Target, a DUF503 domain-containing protein from a Bacillota bacterium: MIGSAVISVRIIGAQSLKEKRGILLSIMRRTRNKFNAAVAEVGSQDLWQRSDIGVAVVSSTVKHAEQQLQQVIKFIEADPLLEVMTLEIDVF

Starting binder, a nanobody (VHH): QVQLVESGGGLVQAGGSLRLSCTASGYTFDIIAMAWYRQAPGKERELVAAIYSDGSINYADSVKGRFTISRDNTKNTVSLQMDSLKPEDTAVYYCNAGNPFGDTEYPVKFWGQGTQVTVSS

Folding the sequences together gives this model.
């Protein structure tokens, strides 16, 4: 089973694409280090204070895939430099 | 649940210093970050400084070189040393903590009540 999410975030206080990228790369690295998940920016690449973060997990069951996704989402949501705007979740 | 208590705010002359402190209590296992925000009247809340459990630190450009965030890992306490204060630093300062792995029915970010910092010219 593959669980996927697109997490749209605001990046608080970024003043350039360079600053945004530094912040974004840090949270993506910390997320990959904490979870067995694929993580990448999938949208809003040209905006200073927006990003769409794509996450994918693989599990033997829908329930476990959903649980892993929720843990990743909460980890991102807890970051003081990010504000989660919207979520799109799909498990198949 | 996590509860946050701030202290150390007050009135100070421009050029002076203050030290803010924030202590987390309750279910504090897995706090991944603690931060200071501030909000002046009529303005949006802004990040001042953040410190992560891995030791990473981020400062707002407006406070770099003047403010220092530190964390006491044994007490779940974050401090903000504020030197060379300016009238523009006048705001309510809020402590924030991120805990993604506590009770799943509660928010992952927790806020203190805020402490007023007033810098007079």
């Amino acid at each position: 089973m593959i669980g996927s999410a697109v997490i749209s975030v605001r990046i608080i206080g970024a003043q350039s694409l360079k600053e945004k990228r530094g912040i974004l790369l840090s949270i993506m690295r910390r997320t990959r280090n904490k979870f067995n998940a694929a993580v990448a920016e999938v949208g809003s690449q040209d905006l200073w204070q927006r990003s769409d973060i794509g996450v994918a997990v693989v599990s033997s069951t829908v329930k476990h895939a959903e649980q892993q996704l929720q843990q990743v989402i909460k980890f991102i949501e807890a970051d003081p430099l990010l504000e989660v705007m919207t979520l799109e979740i799909d498990v198949f | 649940q996590v509860q946050l208590v701030e202290s150390g705010g007050g009135l100070v002359q421009a050029g002076g210093s203050l030290r803010l402190s924030c202590t987390a209590s309750g279910y504090t296992f897995d706090i991944i970050a603690m931060a200071w925000y501030r909000q002046a009247p009529g303005k949006e809340r802004e990040l001042v400084a953040a410190i992560y459990s891995d030791g990473s630190i981020n400062y707002a450009d407006s406070v770099k070189g003047r403010f220092t965030i530190s964390r006491d890992n044994t007490k779940n306490t974050v401090s903000l040393q504020m030197d060379s204060l300016k009238p523009e630093d006048t705001a309510v300062y809020y402590c924030n903590a991120g805990n993604p792995f506590g009770d799943t029915e509660y928010p992952v970010k927790f806020w203190g009540q805020g402490t007023q910092v007033t810098v007079s010219s």

The site centres on a stretch of the target that runs from a helix (K74, F75, E77, A78) through a loop (D79, P80, L81) into a strand (L82). Beside it lies another helical surface bearing the basic residues R29, R30 and K34. The nanobody meets this site with all three CDR loops and part of its framework. Residues are numbered sequentially along each chain, without an antibody numbering scheme.

All structures and all gains or losses in binding described here are computed, not measured. Each variant is built on and compared with the baseline, the best design up to that point, which is initially the starting binder.

## Variant 1: A50V and K109F

Binder A50, in CDR2, rests against target P80. Binder K109, in CDR3, lies against target A78 and hydrogen-bonds to the backbone of D79 and L82. The A50V/K109F variant is predicted to bind far worse, and it is set aside.

The model cannot place this binder on the target with confidence. Phenylalanine cannot donate lysine's side-chain hydrogen bonds, and valine may crowd P80, so either change could be responsible.

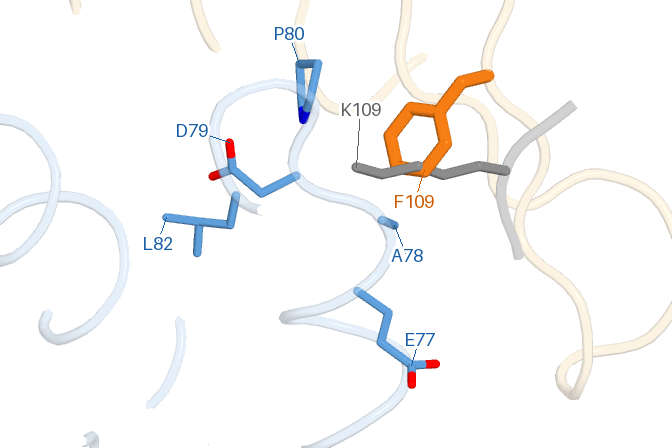
K109F near target E77, A78, D79, P80 and L82, with the old side chain in gray, the new one in orange and target residues in blue. Each close-up shows one of several predicted models, with close polar atoms joined by dashes; only those that persist from model to model count as bonds in the text.

## Variant 2: Y52T and K109R

Binder Y52, in CDR2, contacts target R30, D79 and P80 and hydrogen-bonds to D79. Binder K109 bonds to the target backbone as before. With Y52T and K109R, the binder is expected to be much weaker than the baseline, which stands.

No reliable arrangement of the complex emerges. Threonine is probably too short to span the tyrosine's partners, while arginine keeps lysine's charge but presents its hydrogen-bond donors in a different geometry. The two effects cannot be separated.

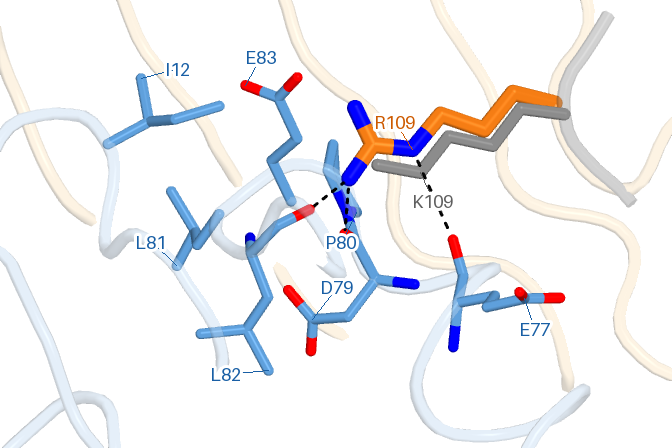
K109R among target I12, E77, D79, P80, L81, L82 and E83.

## Variant 3: K109H

Here binder K109, with its bonds to the backbone of target D79 and L82, is changed alone. Predicted recognition of the target is poorer in the K109H variant, so lysine stays.

Histidine still touches target A78, but it bonds to the backbone of E77 instead. Backbone carbonyls at the end of a helix make a favorable site for a positive group, and the shorter, mostly neutral histidine probably fills that site less well than lysine does.

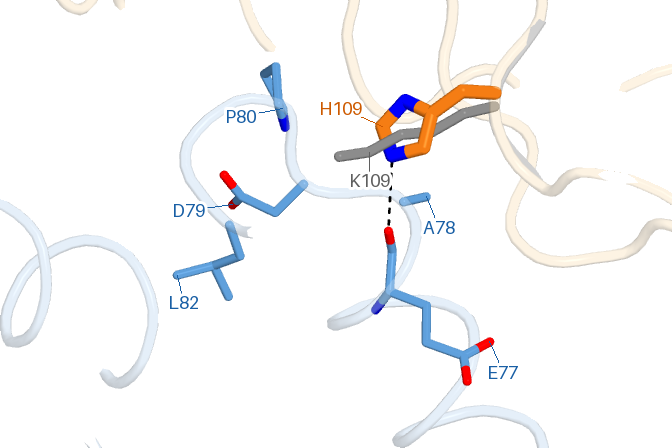
K109H beside target E77, A78, D79, P80 and L82.

## Variant 4: G98D

Binder G98, near the start of CDR3, only grazes target A78. The computed verdict on G98D is strongly detrimental, and the change is dropped.

The variant has no dependable docked structure. A glycine with little contact can still matter, because it leaves room and permits unusual backbone angles. Aspartate may disturb the loop or force a charge into a tight space near the target.

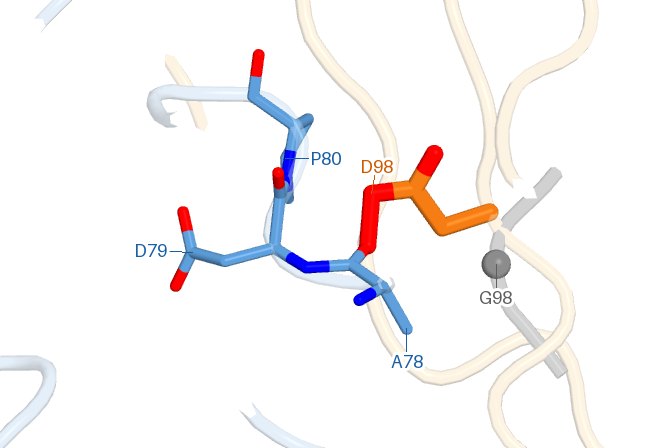
G98D near target A78, D79 and P80.

## Variant 5: I32E and F101H

Binder I32, in CDR1, sits against target F75 and A78. Binder F101, in CDR3, contacts target K34, F35 and F75. The I32E/F101H variant is predicted to bind better and becomes the baseline.

E32 forms a salt bridge with target R30 while staying against F75, whereas H101 has no persistent partner. Glutamate plausibly suits this border between nonpolar and basic surfaces, with its methylene groups on the ring and its carboxylate at the arginine. This variant alone cannot divide the credit between the two changes.

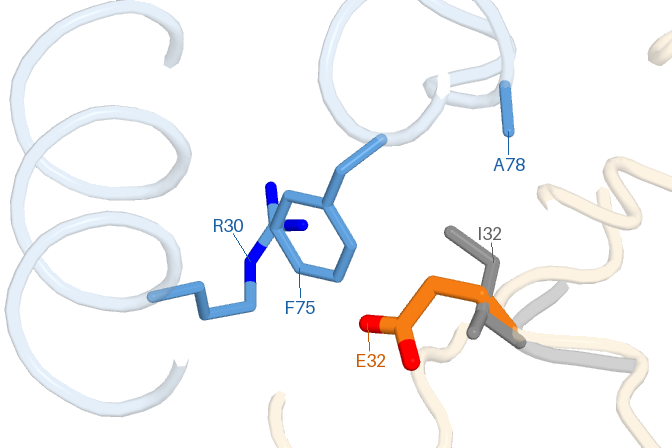
I32E with target R30, F75 and A78.

## Variant 6: S56T and V108D

Binder S56, in CDR2, brushes target R29 and R30. Binder V108, in CDR3, lies against target E77 and A78. With S56T and V108D, modelled binding is weaker than in the baseline, and neither change is kept.

T56 remains peripheral, lightly touching target S26 as well. D108 places its negative charge close to target E77. Elsewhere, binder A50 gains contact with target L81, and binder P100 loses contact with target K74. Repulsion from E77 is a reasonable explanation, although S56T may contribute.

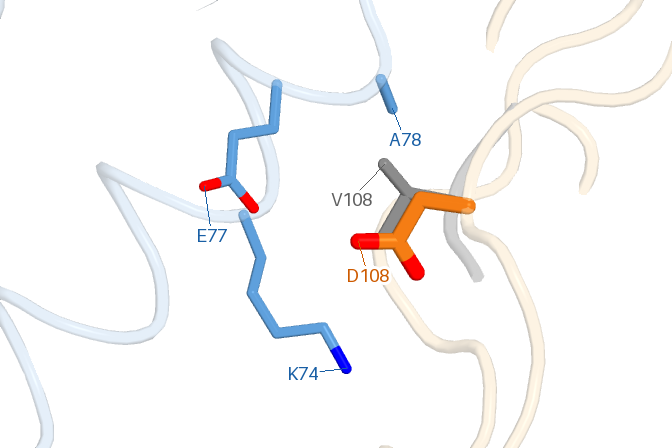
V108D near target K74, E77 and A78.

## Variant 7: V108S

Binder V108, the neighbor of target E77 and A78, now becomes a small, uncharged polar residue. Computed recognition is poorer in the V108S variant, and the baseline is unchanged.

Serine touches target E77 but no longer A78. Again, binder A50 picks up target L81 while binder P100 loses target K74. Since a loss occurs without added charge, valine's nonpolar contact with the helix appears useful in this baseline.

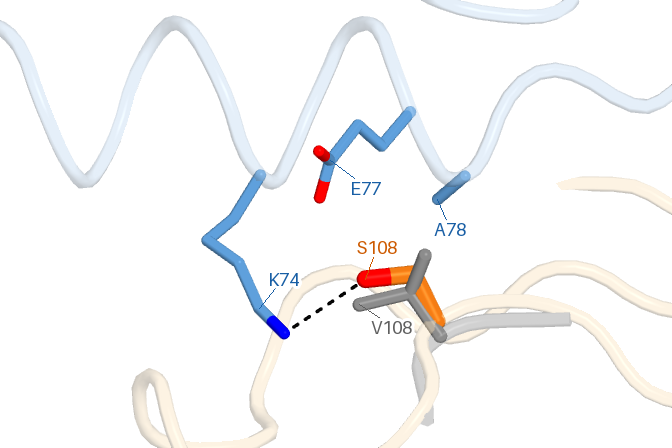
V108S near target K74, E77 and A78.

## Variant 8: N99I

Binder N99, in CDR3, makes only glancing contact with target A78. The computed verdict on N99I is beneficial, so it joins I32E and F101H in the baseline.

Isoleucine touches A78 just as lightly, and the contacts do not explain the gain. A branched, nonpolar side chain might help to organize CDR3, but that is conjecture.

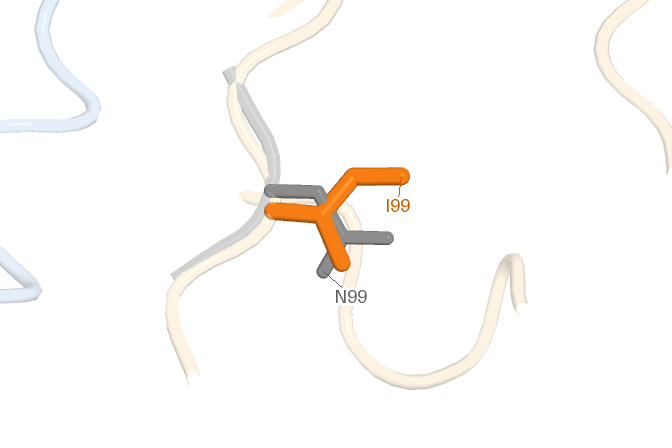
N99I, with no target residue close enough to be drawn.

## Variant 9: A50P and P100R

In this baseline, binder A50 just reaches target P80, and binder P100, in CDR3, nestles against target K74, F75 and A78. The A50P/P100R variant is predicted to bind far worse and is discarded.

Its position on the target is uncertain. Proline at 50 removes a backbone hydrogen-bond donor and could distort the nanobody's strand. Arginine at 100 replaces a compact ring with a long, positive side chain near target K74. Either could account for the loss.

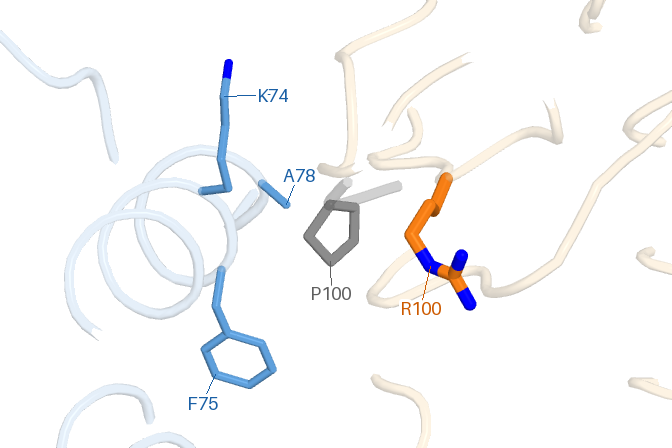
P100R with target K74, F75 and A78, shown with the variant laid onto the earlier design's pose.

## Variant 10: T104I and V108S

Binder T104, in CDR3, contacts target Q70, while binder V108 now touches target K74, E77 and A78. With T104I and V108S, predicted binding is comparable to that of the baseline, which is retained.

I104 lies against target I73. S108 stays against target E77 and A78 and hydrogen-bonds to K74 and E77, and a backbone hydrogen bond appears between binder D103 and target K74. These contacts may compensate for losing valine. Serine's cost thus seems to depend on context, since both N99I and T104I distinguish this design from variant 7.

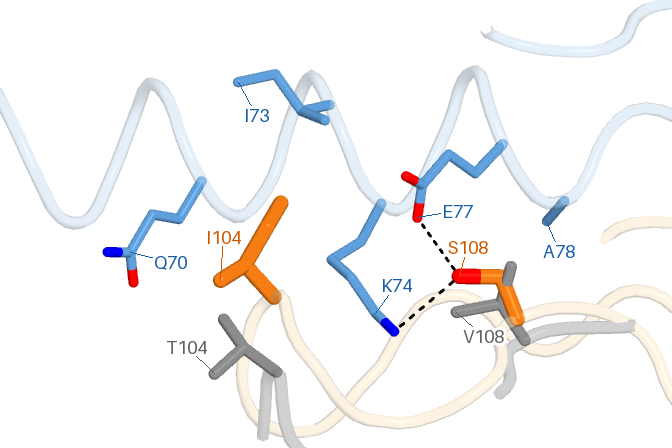
V108S and T104I with target Q70, I73, K74, E77 and A78.

## Variant 11: Y52S and H101F

Binder Y52 spans target R30, D79 and P80 and bonds to D79, whereas binder H101 scarcely reaches target K74. Predicted recognition is much poorer in the Y52S/H101F variant, and it is not carried forward.

Of the tyrosine's partners, S52 keeps only R30, and F101 remains marginal. Binder Y37 and P100 lose their packing against target P80 and K74, respectively. Binder D54 gains a hydrogen bond to target S26 and a salt bridge with R30, and binder A50 meets target L81, evidently without making up the deficit. The loosened hold on D79 and P80 is the likely cause, though two changes are involved.

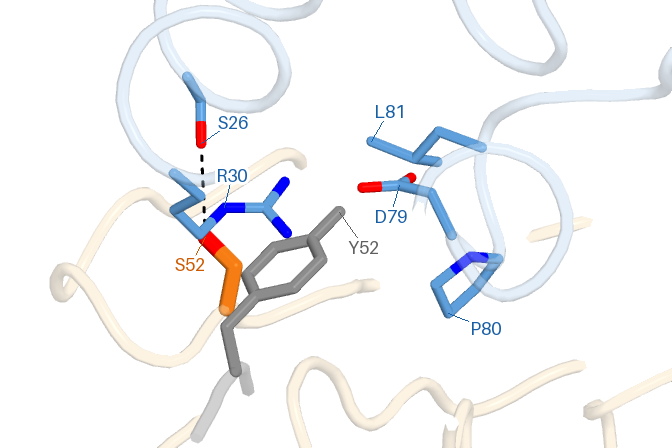
Y52S with target S26, R30, D79, P80 and L81.

## Variant 12: A50Q and V108R

Binder A50 lightly touches target P80, and binder V108 rests on target K74, E77 and A78. The computed verdict on A50Q with V108R is strongly detrimental, leaving the baseline in place.

The model finds no convincing way to dock this variant. Arginine could in principle pair with target E77, but it would also approach K74, and glutamine may be too large beside P80. Every replacement of A50 so far has accompanied a large predicted loss, though always alongside another change.

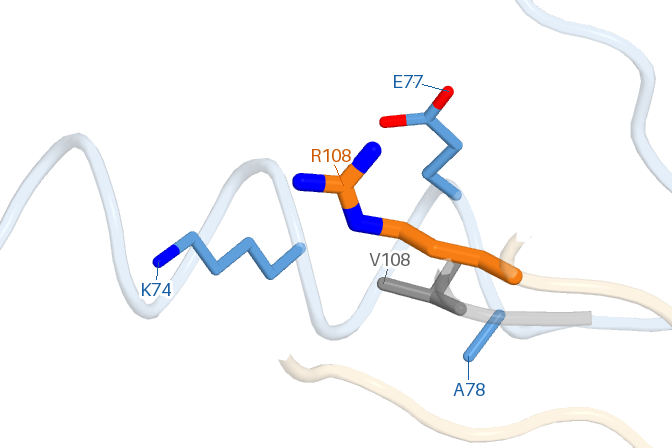
V108R near target K74, E77 and A78.

## Variant 13: H101F

Binder H101, in faint contact with target K74, reverts to phenylalanine on its own. The H101F variant is predicted to bind about as well, and histidine is retained.

F101 contacts target F35, Q71 and F75, while binder Y106 settles against target K74 and hydrogen-bonds to E77. These extra contacts bring no clear benefit. The near equivalence of the two residues suggests that I32E supplies the gain in variant 5 and that Y52S causes the loss in variant 11.

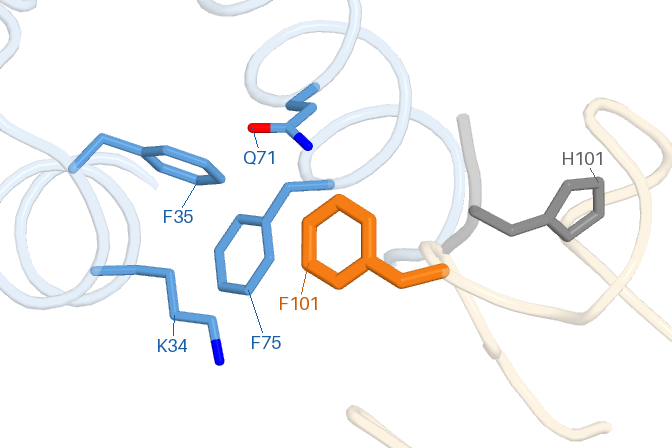
H101F with target K34, F35, Q71 and F75.

## Variant 14: P100W

Binder P100, which fits against target K74, F75 and A78, is exchanged for a large aromatic residue. With P100W, the binder is expected to be weaker than the baseline, so proline stays.

Tryptophan contacts target K34, F35, K74 and F75 and hydrogen-bonds to the backbone of Q71. However, it gives up A78, and the salt bridge between binder D30 and target K34 disappears. Its wider reach probably fails to repay those losses and the removal of proline's restraint on the loop.

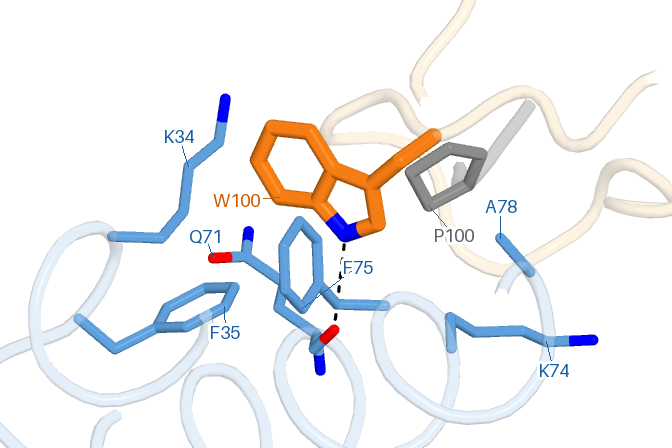
P100W among target K34, F35, Q71, K74, F75 and A78.

## Variant 15: N58L

Binder N58, at the end of CDR2, lies against target L81. Modelled recognition is poorer in the N58L variant, and the change is not kept.

Leucine might seem a natural partner for L81, but it contacts target G22 and I23 instead, and binder P100 loses target K74. That distant effect suggests a shift in how the nanobody sits. Greater hydrophobicity does not guarantee a better fit.

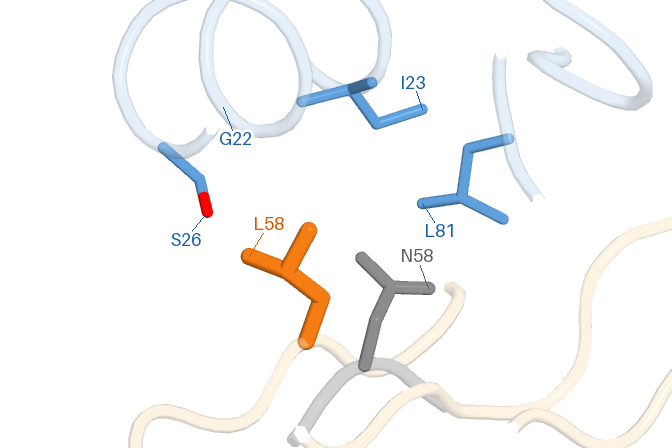
N58L with target G22, I23, S26 and L81.

## Variant 16: A35P

Binder A35, at the end of CDR1, sits against target P80. The computed verdict on A35P is strongly detrimental, and alanine is retained.

P35 touches target P80 and L81, and binder A50 and Y52 also gain contact with L81. Binder Y37 trades its packing on target P80 for I12. The hydrogen bond from binder Y52 to target D79 is lost, as is the salt bridge from binder D30 to target K34. Proline probably reshapes the surface that receives the target loop, displacing the polar interactions around it.

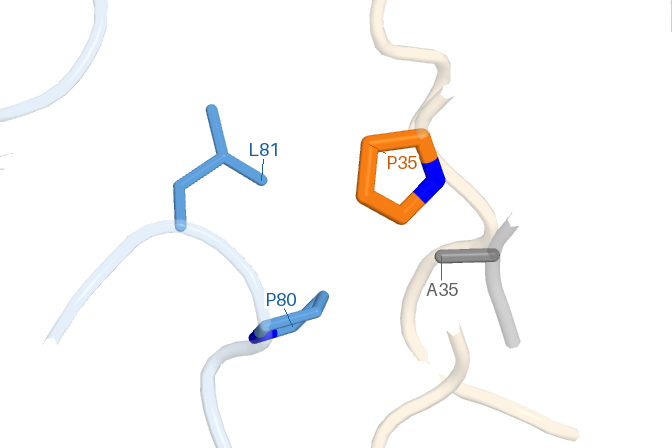
A35P beside target P80 and L81.

## The resulting design

The best design is variant 8, which carries I32E, N99I and F101H. It is predicted to bind far better than the starting nanobody, with moderate confidence in the modelled interface.

Final sequence: QVQLVESGGGLVQAGGSLRLSCTASGYTFDIEAMAWYRQAPGKERELVAAIYSDGSINYADSVKGRFTISRDNTKNTVSLQMDSLKPEDTAVYYCNAGIPHGDTEYPVKFWGQGTQVTVSS

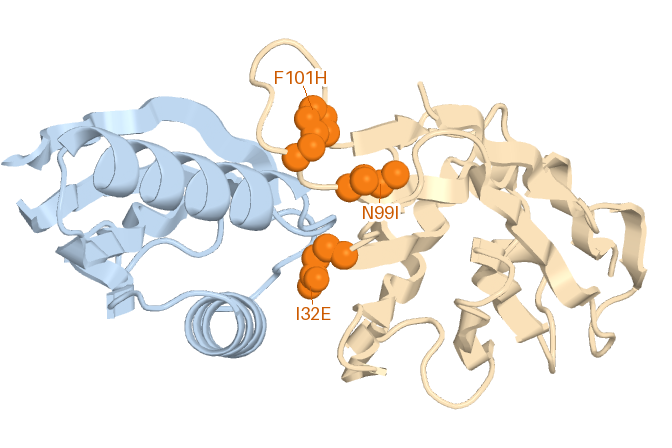
The whole final complex, with the target in pale blue, the binder in pale orange and the side chains that differ from the start as orange spheres.

## What this target wants from a binder

The predictions favor a close fit around the target's D79–L81 loop. Binder A33 and A35 offer small side chains to P80, Y37 and Y52 supply aromatic surfaces and hydrogen bonds, and L47 and N58 meet L81. A lysine at binder position 109 is preferred for bonding to the target backbone at D79 and L82. Keeping G98 and A50 small appears prudent, although the evidence for A50 comes only from paired changes.

Along the target's K74–A78 helix, the predictions favor compact residues: proline at binder position 100 and valine at 108, where serine is tolerated in one context. Isoleucine is preferred to asparagine at 99 for reasons the contacts leave open, and 101 accepts histidine or phenylalanine. Opposite the basic patch, acidic side chains fit well, with binder D30, E32 and D54 pairing with target K34, R30 and R29, respectively.

The predictions argue against proline at binder position 35, aspartate at 98, tryptophan at 100 and leucine at 58, and, less directly, against shortening Y52 or adding negative charge beside target E77. They favor preserving the fit around target P80 and the surrounding polar bonds over simply enlarging the contact surface.